# Sequence edits in a minibinder against competence protein TfoX

The target was the bacterial competence protein TfoX.

Target sequence: MDQLDRLEQVRCRAMFGGYGLYRGANFFGIISRGRLYFKTDAKSRLNYTGLGMKPFRPTRKLTLKSYYQVPVEILEDADRLTQWARQAVACSKAQGKKA

Starting binder sequence: SNNDEEAQLILLILLLLSEKGPAEILKEHKDVIDAVEKIVEKIRKKAKSDKDFKKEFKKMVKKFKKDDDVEISDKDIDKMAEKLPKLEKILKKQ

Backbone model:
């Protein structure tokens, strides 16, 4: 994901046929089968559903309802991608504190 | 606490939902063994028996479901819990 280079300290870890994306200790995204998914909360999710994006479904038995596909128009715009990635990291941080 | 636990739980769920045996999957994906071990150990620490171990796993996944973080059937949660002690034994043999 060349477009994520502007978000410093992003690391990838393998996840059964894809990759998990981390910034520091915060798991904020998933790459699977050529698609990028970002962590959402109830508010940020509206940006994704408003553009017709669907939640990540890694198998027929499982939907990860807080991870939504990043639209291609965002992927192609480095500034917007960085903004959406930062929001995903923020969603991830809020989730971790609730645990 | 960070949300690394969420990532670890997602990996554990995917492993337990797979129709392949867990030993085969872990052999193919050795790079995830550490993350799976960490979440399994965390669950085991809350449990005093295999029955409690399964119960703690189900509680963790059901909370995930109740918080609207995942969509998964209760039947599949039960099936995963039944596989969990065998997976733990496989992980200990490395």
């Amino acid at each position: 994901m060349d477009q994520l280079d502007r978000l410093e300290q992003v690391r990838c870890r393998a996840m059964f046929g894809g990759y998990g994306l981390y910034r520091g200790a915060n798991f904020f995204g998933i790459i699977s089968r050529g698609r990028l998914y970002f962590k959402t909360d109830a508010k940020s999710r509206l940006n994704y559903t408003g553009l017709g994006m669907k939640p990540f479904r890694p198998t027929r038995k499982l939907t990860l309802k807080s991870y939504y596909q990043v639209p291609v128009e965002i992927l192609e715009d480095a500034d917007r991608l960085t903004q959406w990635a930062r929001q995903a990291v923020a969603c991830s941080k809020a989730q971790g504190k609730k645990a | 606490s960070n949300n690394d636990e969420e990532a670890q739980l997602i990996l554990l769920i995917l492993l337990l939902l797979s129709e392949k045996g867990p030993a085969e999957i872990l052999k193919e994906h050795k790079d995830v063994i550490d993350a799976v071990e960490k979440i399994v150990e965390k669950i085991r620490k809350k449990a005093k028996s295999d029955k409690d171990f399964k119960k703690e796993f189900k509680k963790m996944v059901k909370k995930f479901k109740k918080d609207d973080d995942v969509e998964i059937s209760d039947k599949d949660i039960d099936k995963m819990a039944e596989k969990l002690p065998k997976l733990e034994k496989i992980l200990k043999k490395q």

All structures and binding outcomes described here came from computation, not from experiment.

## 1. L15V

The first round, L15V, left predicted affinity essentially unchanged, so the starting design remained the parent sequence. Leu15, in the binder's first helix, had rested against target Phe16, whereas the shorter valine only grazed the ring. Binder Val32 gained contact with target Met15, which may have compensated.

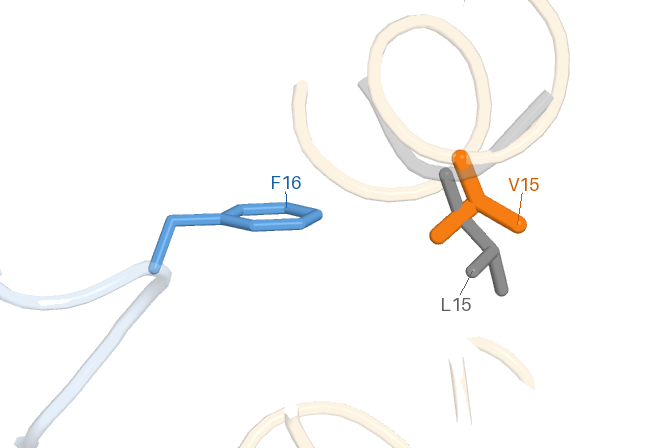
L15V beside target Phe16, with the old side chain in gray, the new one in orange and target residues in blue. The close-ups each come from a single predicted structure, whose polar contacts are dashed; the text counts only contacts that most of the models share.

## 2. L17Q

With L17Q, predicted affinity decreased, and the edit was dropped. Leu17 in binder helix 1 had lain against target Lys61 and Leu62. Glutamine instead formed a hydrogen bond to target Thr59, and the salt bridge from binder Asp76 to target Lys61 disappeared. The new polar contact apparently could not repay these losses.

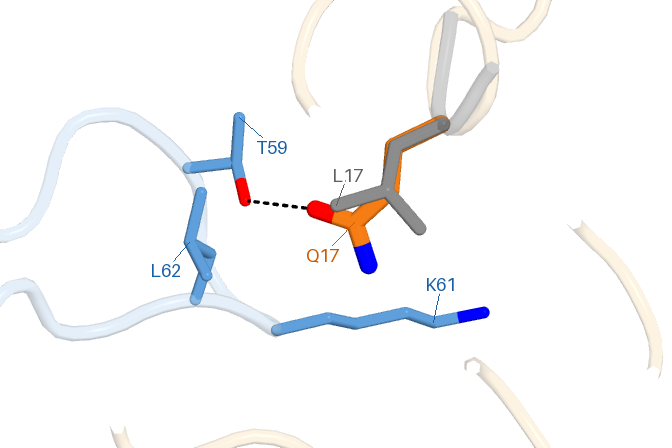
L17Q with target Thr59, Lys61 and Leu62.

## 3. K38R

The K38R edit made no appreciable difference to the modelled interaction and was not kept. Lys38 in binder helix 3 sat close to another positive charge, target Arg13. Arginine carried the same charge, so any repulsion presumably persisted.

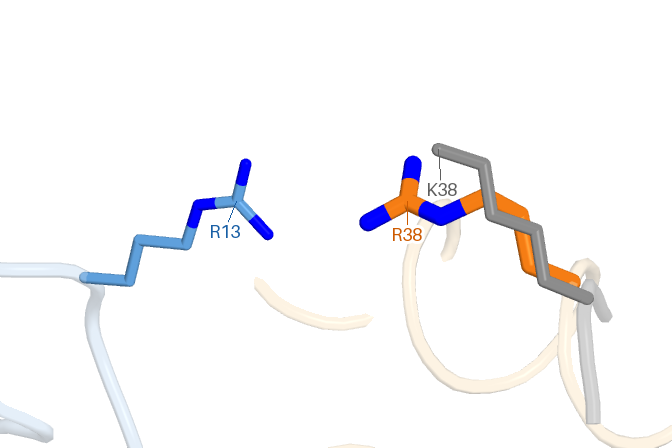
K38R near target Arg13.

## 4. D34L

D34L brought neither a predicted gain nor a loss, and the parent sequence stood. Neither residue at this position in binder helix 3 engaged the target consistently, so the added hydrophobic surface had no evident partner. Elsewhere, binder Asp4 lost its salt bridge to target Arg13 and its hydrogen bond to target Tyr22, at no apparent cost.

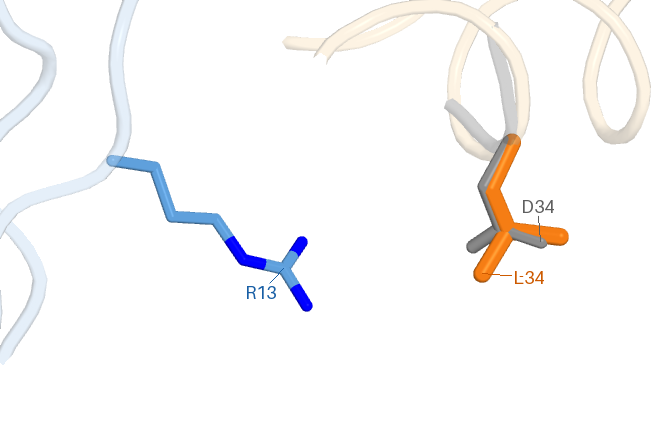
D34L shown with target Arg13.

## 5. E71D

Predicted affinity held steady after E71D, which was not carried forward. Glu71, in a binder loop, formed a backbone-to-backbone hydrogen bond with target Thr63 and leaned on target Lys65. Aspartate preserved this arrangement despite being one methylene shorter.

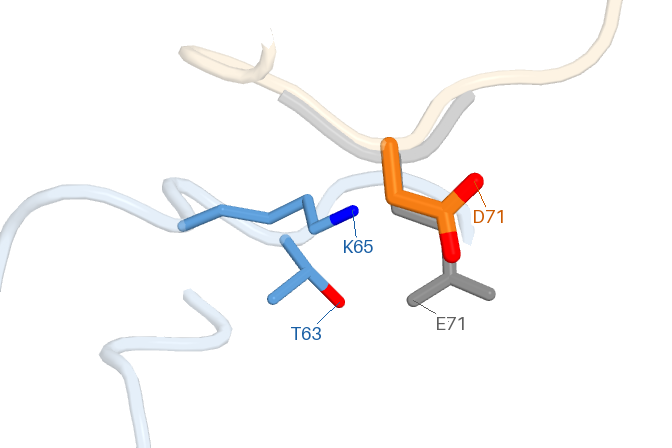
E71D with target Thr63 and Lys65.

## 6. E71A

E71A was expected neither to help nor to hurt, and was set aside. Alanine kept the binder loop's main-chain bond to target Thr63 and its contact with target Lys65, suggesting that a negative charge was unnecessary here. The salt bridge between binder Asp4 and target Arg13 again vanished without evident penalty.

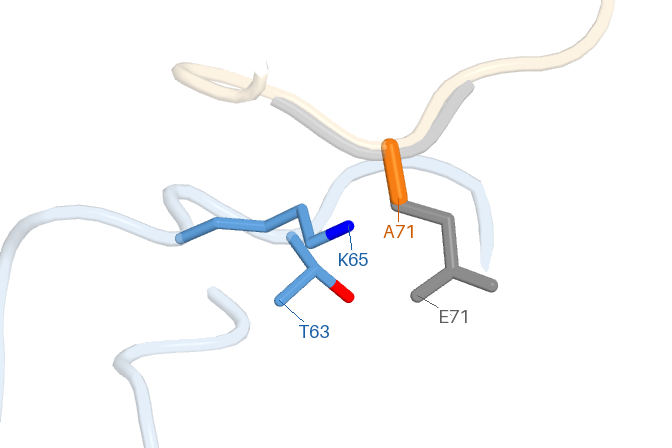
E71A alongside target Thr63 and Lys65.

## 7. D31E and K62R

This round combined D31E with K62R and left the modelled interaction about as strong as that of the parent sequence. In binder helix 3, Glu31 touched target Ala14 as aspartate had, while binder position 62, in helix 4, made no lasting target contact as lysine or arginine. Binder Asp4 lost its pairing with target Arg13. The combination was not adopted.

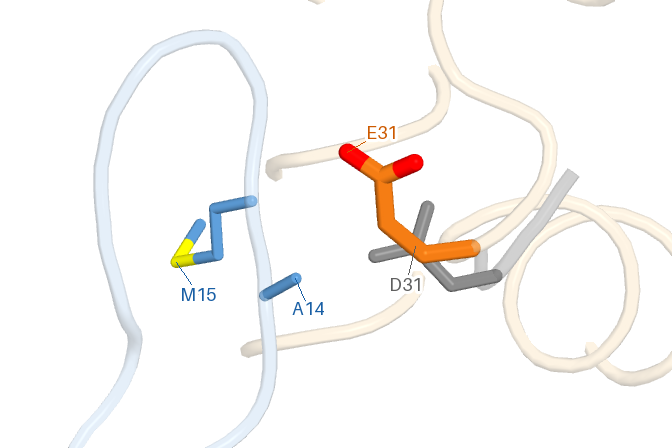
D31E with target Ala14 and Met15.

## 8. E71S

The E71S edit was predicted to be neutral, so the parent sequence kept its glutamate. Serine maintained the backbone hydrogen bond to target Thr63 and the contact with target Lys65. A bond between main-chain atoms needs no particular side-chain group, which probably explained the tolerance of aspartate, alanine and serine.

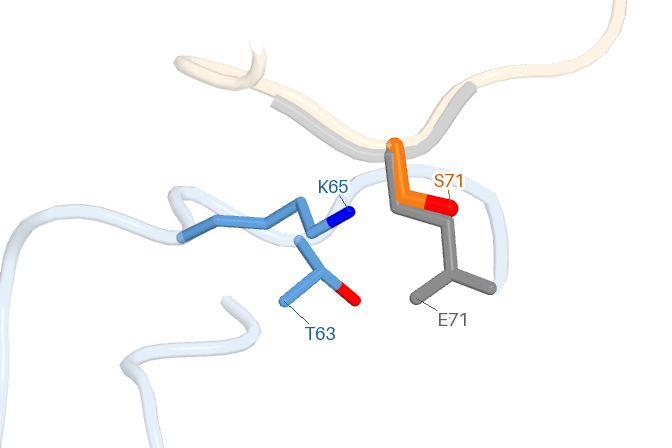
E71S next to target Thr63 and Lys65.

## 9. L17F

L17F produced a predicted loss and was discarded. Phenylalanine still reached target Lys61 and Leu62 and added Thr59, while binder Ile10 picked up target Tyr67. However, binder Leu14 parted from target Leu62, binder Asp76 no longer lay against target Lys61, and binder Asp4 lost its hydrogen bond to target Tyr22. The ring may have crowded its neighbours. Together with L17Q, this suggested that the site favored leucine's size and shape as well as its nonpolar character.

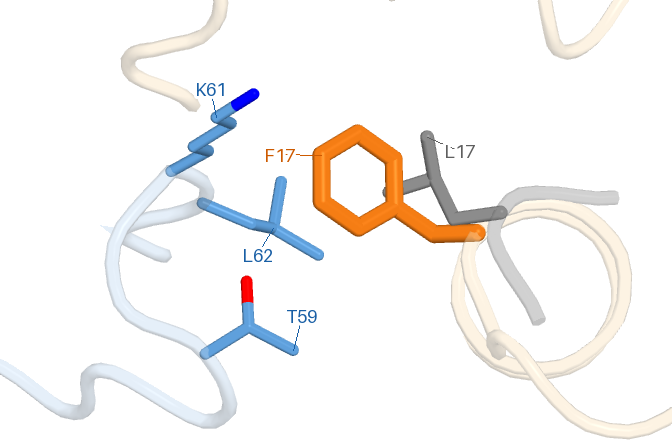
L17F with target Thr59, Lys61 and Leu62.

## 10. D4Y

Predicted affinity stayed level with D4Y, and the edit was not retained. Asp4, in the binder's N-terminal loop, had formed a salt bridge with target Arg13 and a hydrogen bond with target Tyr22. Tyrosine replaced these with packing against target Tyr22 and Ala25. Either the exchange was even or neither arrangement contributed much.

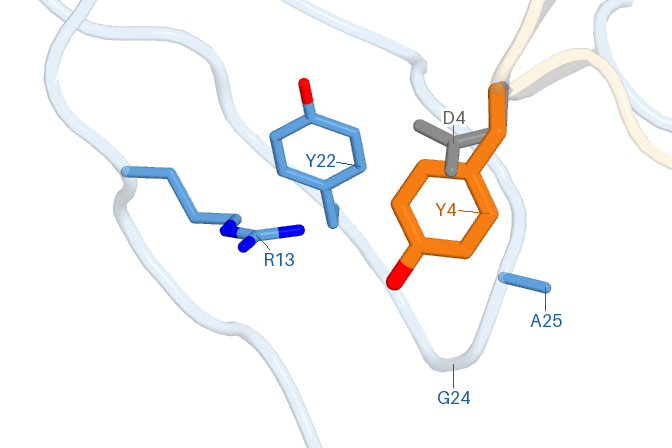
D4Y among target Arg13, Tyr22, Gly24 and Ala25.

## 11. E6D and I10K

Together, E6D and I10K made the modelled interaction far weaker, and both were rejected. In binder helix 1, Glu6 had formed a salt bridge with target Lys39 and had both packed against and hydrogen-bonded to target Tyr67; the shorter aspartate held no stable contact. Binder Ile10 had met target Leu64, whereas lysine lay against target Phe27, bringing a charge to a nonpolar surface.

Hydrogen bonds from binder Asn3 and Asp4 were also lost, although Asn3 gained contact with target Ala25 and binder Glu71 a salt bridge to target Lys65. Either edit could have been responsible, since neither was tested alone.

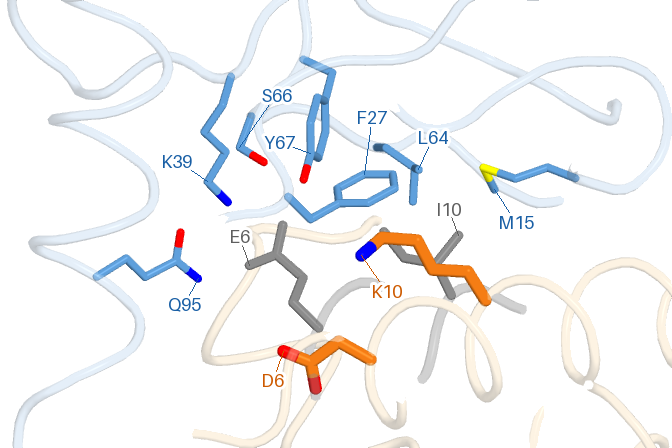
E6D and I10K with target residues including Phe27, Lys39, Leu64 and Tyr67.

## 12. L11F

With L11F, predicted affinity increased, and this variant became the parent sequence. Position 11 in binder helix 1 contacted target Met15 and Phe16 both before and after. The larger aromatic side chain plausibly fitted more fully against them, as methionine and phenylalanine are both good partners for a ring.

Elsewhere, binder Val32, Phe64 and Glu71 gained packing against target Met15, Leu64 and Thr63, respectively. Binder Ile25 left target Phe16, and binder Asp4 lost its polar links to target Arg13 and Tyr22.

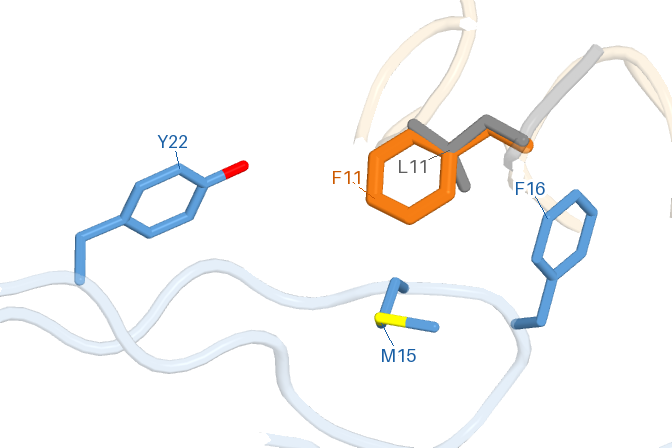
L11F with target Met15, Phe16 and Tyr22.

## 13. A7F and D69Q

The pair A7F and D69Q was predicted to diminish binding and was not kept. In binder helix 1, Phe7 retained alanine's contact with target Phe27 and added Tyr22. In the loop after helix 4, Gln69 kept the backbone bond to target Lys65 and formed hydrogen bonds to target Lys39, Ser66 and Gln95, but gave up aspartate's salt bridge to target Arg45 and its packing against Lys65.

Binder Asp68 switched its salt bridge from target Lys39 to Lys65, binder Glu6 lost its hydrogen bond to target Tyr67, and binder Phe64 left target Leu64. The new contacts apparently did not offset those lost, though neither edit could be singled out.

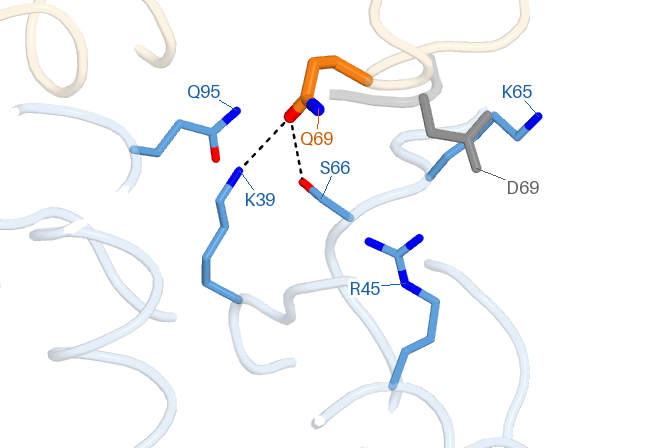
D69Q with target Lys39, Arg45, Lys65, Ser66 and Gln95.

## 14. E71L

E71L caused a large predicted loss, leaving the parent sequence in place. Binder Glu71 had contacted target Thr63 and Lys65, with a backbone bond to the former and a salt bridge to the latter. The edited binder settled in a different pose, with Leu71 against target Ala14 and the salt bridge from binder Asp76 to target Lys61 broken. Since alanine and serine had been tolerated, albeit in the earlier parent sequence, loss of charge alone seemed an unlikely cause. A bulky hydrophobic side chain may have favored another placement.

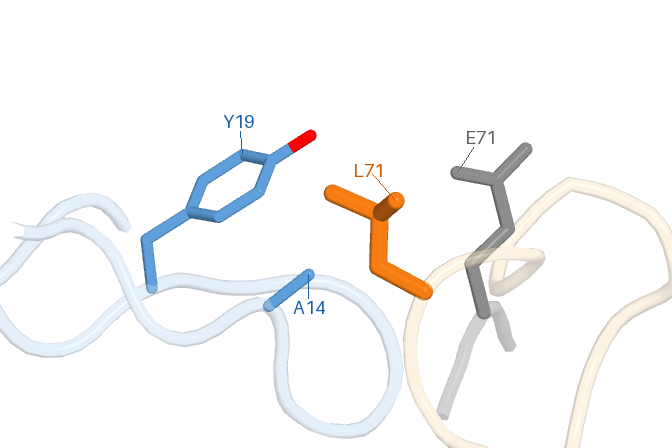
E71L with target Ala14 and Tyr19, the old binder superimposed on the new pose.

## 15. D31E and D68Y

The modelled interaction became stronger with D31E and D68Y, and both entered the parent sequence. Binder Glu31 stayed against target Ala14 but hydrogen-bonded to the backbone of target Phe16, where aspartate had bonded to that of Met15. In binder helix 4, Tyr68 gave up aspartate's salt bridge to target Lys39, rested against target Gln95 and made a backbone hydrogen bond to target Ser66.

Binder Asn3 also moved from target Phe27 to Ala25 and Asn26, and binder Val32 left target Met15. The neutral result of round 7 hinted that Tyr68 mattered, but that round had a different parent sequence and partner edit, so the credit remained with the pair.

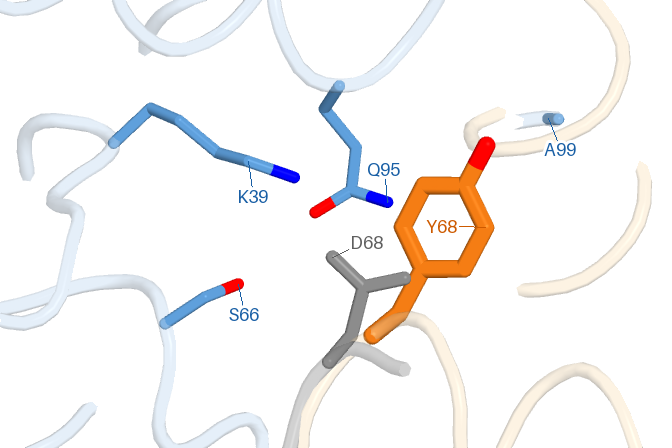
D68Y with target Lys39, Ser66, Gln95 and Ala99.

## 16. D4N

D4N was predicted to boost binding and was carried forward. In the parent sequence, binder Asp4 only brushed target Tyr22, whereas asparagine formed a hydrogen bond to the backbone of target Ala25. Unlike a carboxylate, its amide can donate a hydrogen bond, which may have suited this target loop. Binder Ala7 gained contact with target Tyr22 and binder Glu31 with target Met15, while binder Asn3 withdrew from Ala25.

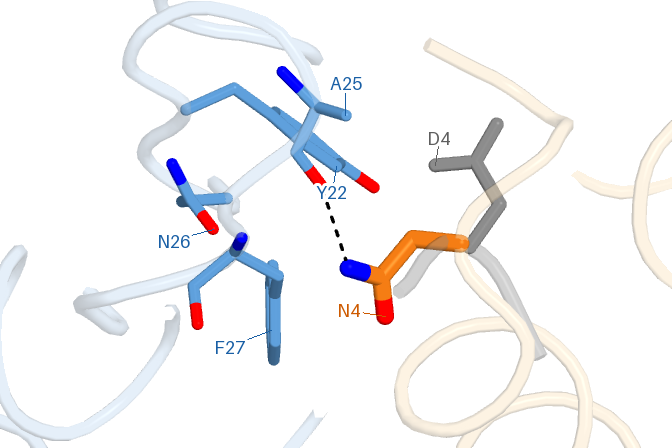
D4N with target Tyr22, Ala25, Asn26 and Phe27.

## 17. L15E

Predicted affinity decreased sharply with L15E, and the edit was rejected. Binder Leu15 had only marginal contact with target Phe16 by this stage. Glutamate sat against the ring, but binder Glu31 lost its contact with target Met15 and its hydrogen bond to the Phe16 backbone. Given the earlier tolerance of valine, the likely problem was a negative charge beside a hydrophobic patch, perhaps compounded by repulsion of Glu31.

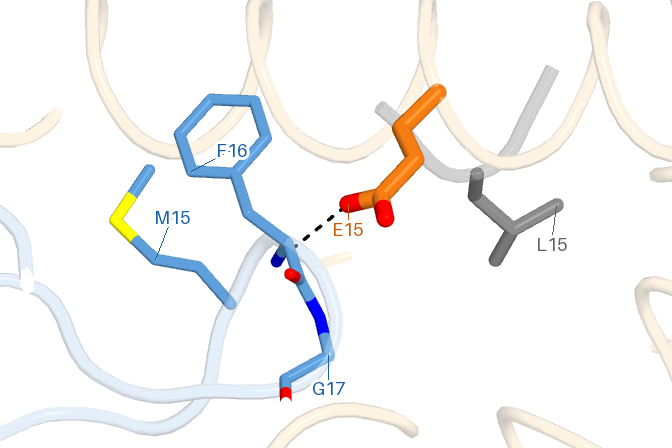
L15E with target Met15, Phe16 and Gly17, the old binder superimposed on the new pose.

## 18. I72M

I72M left predicted affinity much as it was and was not adopted. Isoleucine and methionine at this binder loop position each lay against target Leu62, suggesting that either nonpolar side chain covered it adequately.

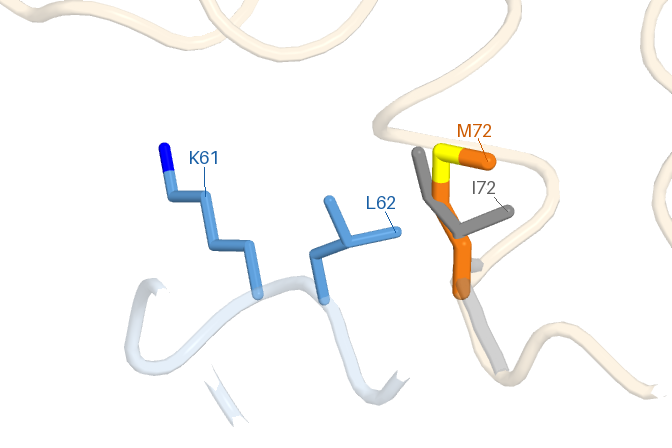
I72M with target Lys61 and Leu62.

## The final design and what the predictions favor

The best design emerged from round 16 and carried D4N, L11F, D31E and D68Y. Its predicted binding was far stronger than that of the starting design, and its interface was modelled with confidence.

Final binder sequence: SNNNEEAQLIFLILLLLSEKGPAEILKEHKEVIDAVEKIVEKIRKKAKSDKDFKKEFKKMVKKFKKDYDVEISDKDIDKMAEKLPKLEKILKKQ

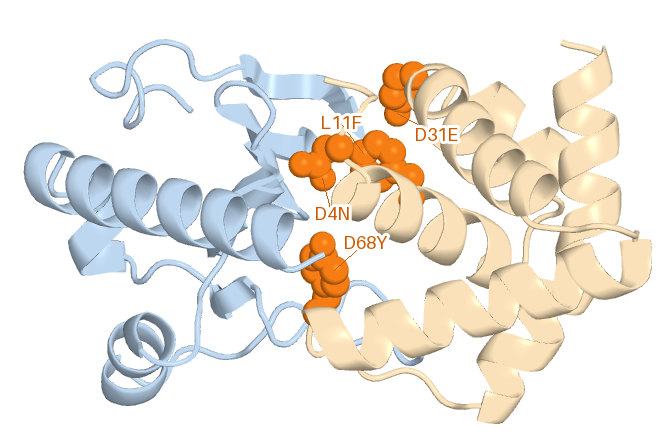
The final complex, with the target in pale blue, the binder in pale orange and side chains that differ from the start as orange spheres.

The predictions favored a hydrophobic face on binder helix 1. Ala7 met target Tyr22 and Phe27, Phe11 covered target Met15 and Phe16, and Ile10, Ile13, Leu14 and Leu17 lined the target loop containing Pro58, Leu62 and Leu64. Added bulk was useful only in the appropriate place: phenylalanine was preferred at binder position 11, but leucine surpassed both phenylalanine and glutamine at 17.

Around this face, the favored design made hydrogen bonds to the target backbone through the side chains of binder Asn4 and Glu31 and the main chain of Asp69 and Glu71. Acidic binder residues Glu6, Asp69, Glu71 and Asp76 paired with target Lys39, Arg45, Lys65 and Lys61, respectively, although small uncharged residues had been tolerated at 71. Tyrosine at binder position 68 was favored in combination with Glu31, and position 72 accepted isoleucine or methionine.

The edits tried at binder positions 34, 38 and 62 offered no predicted benefit, and A7F with D69Q was expected to hurt. The predictions argued most strongly against a negative charge at binder position 15, leucine at 71, and the combination of a shortened acid at 6 with lysine at 10.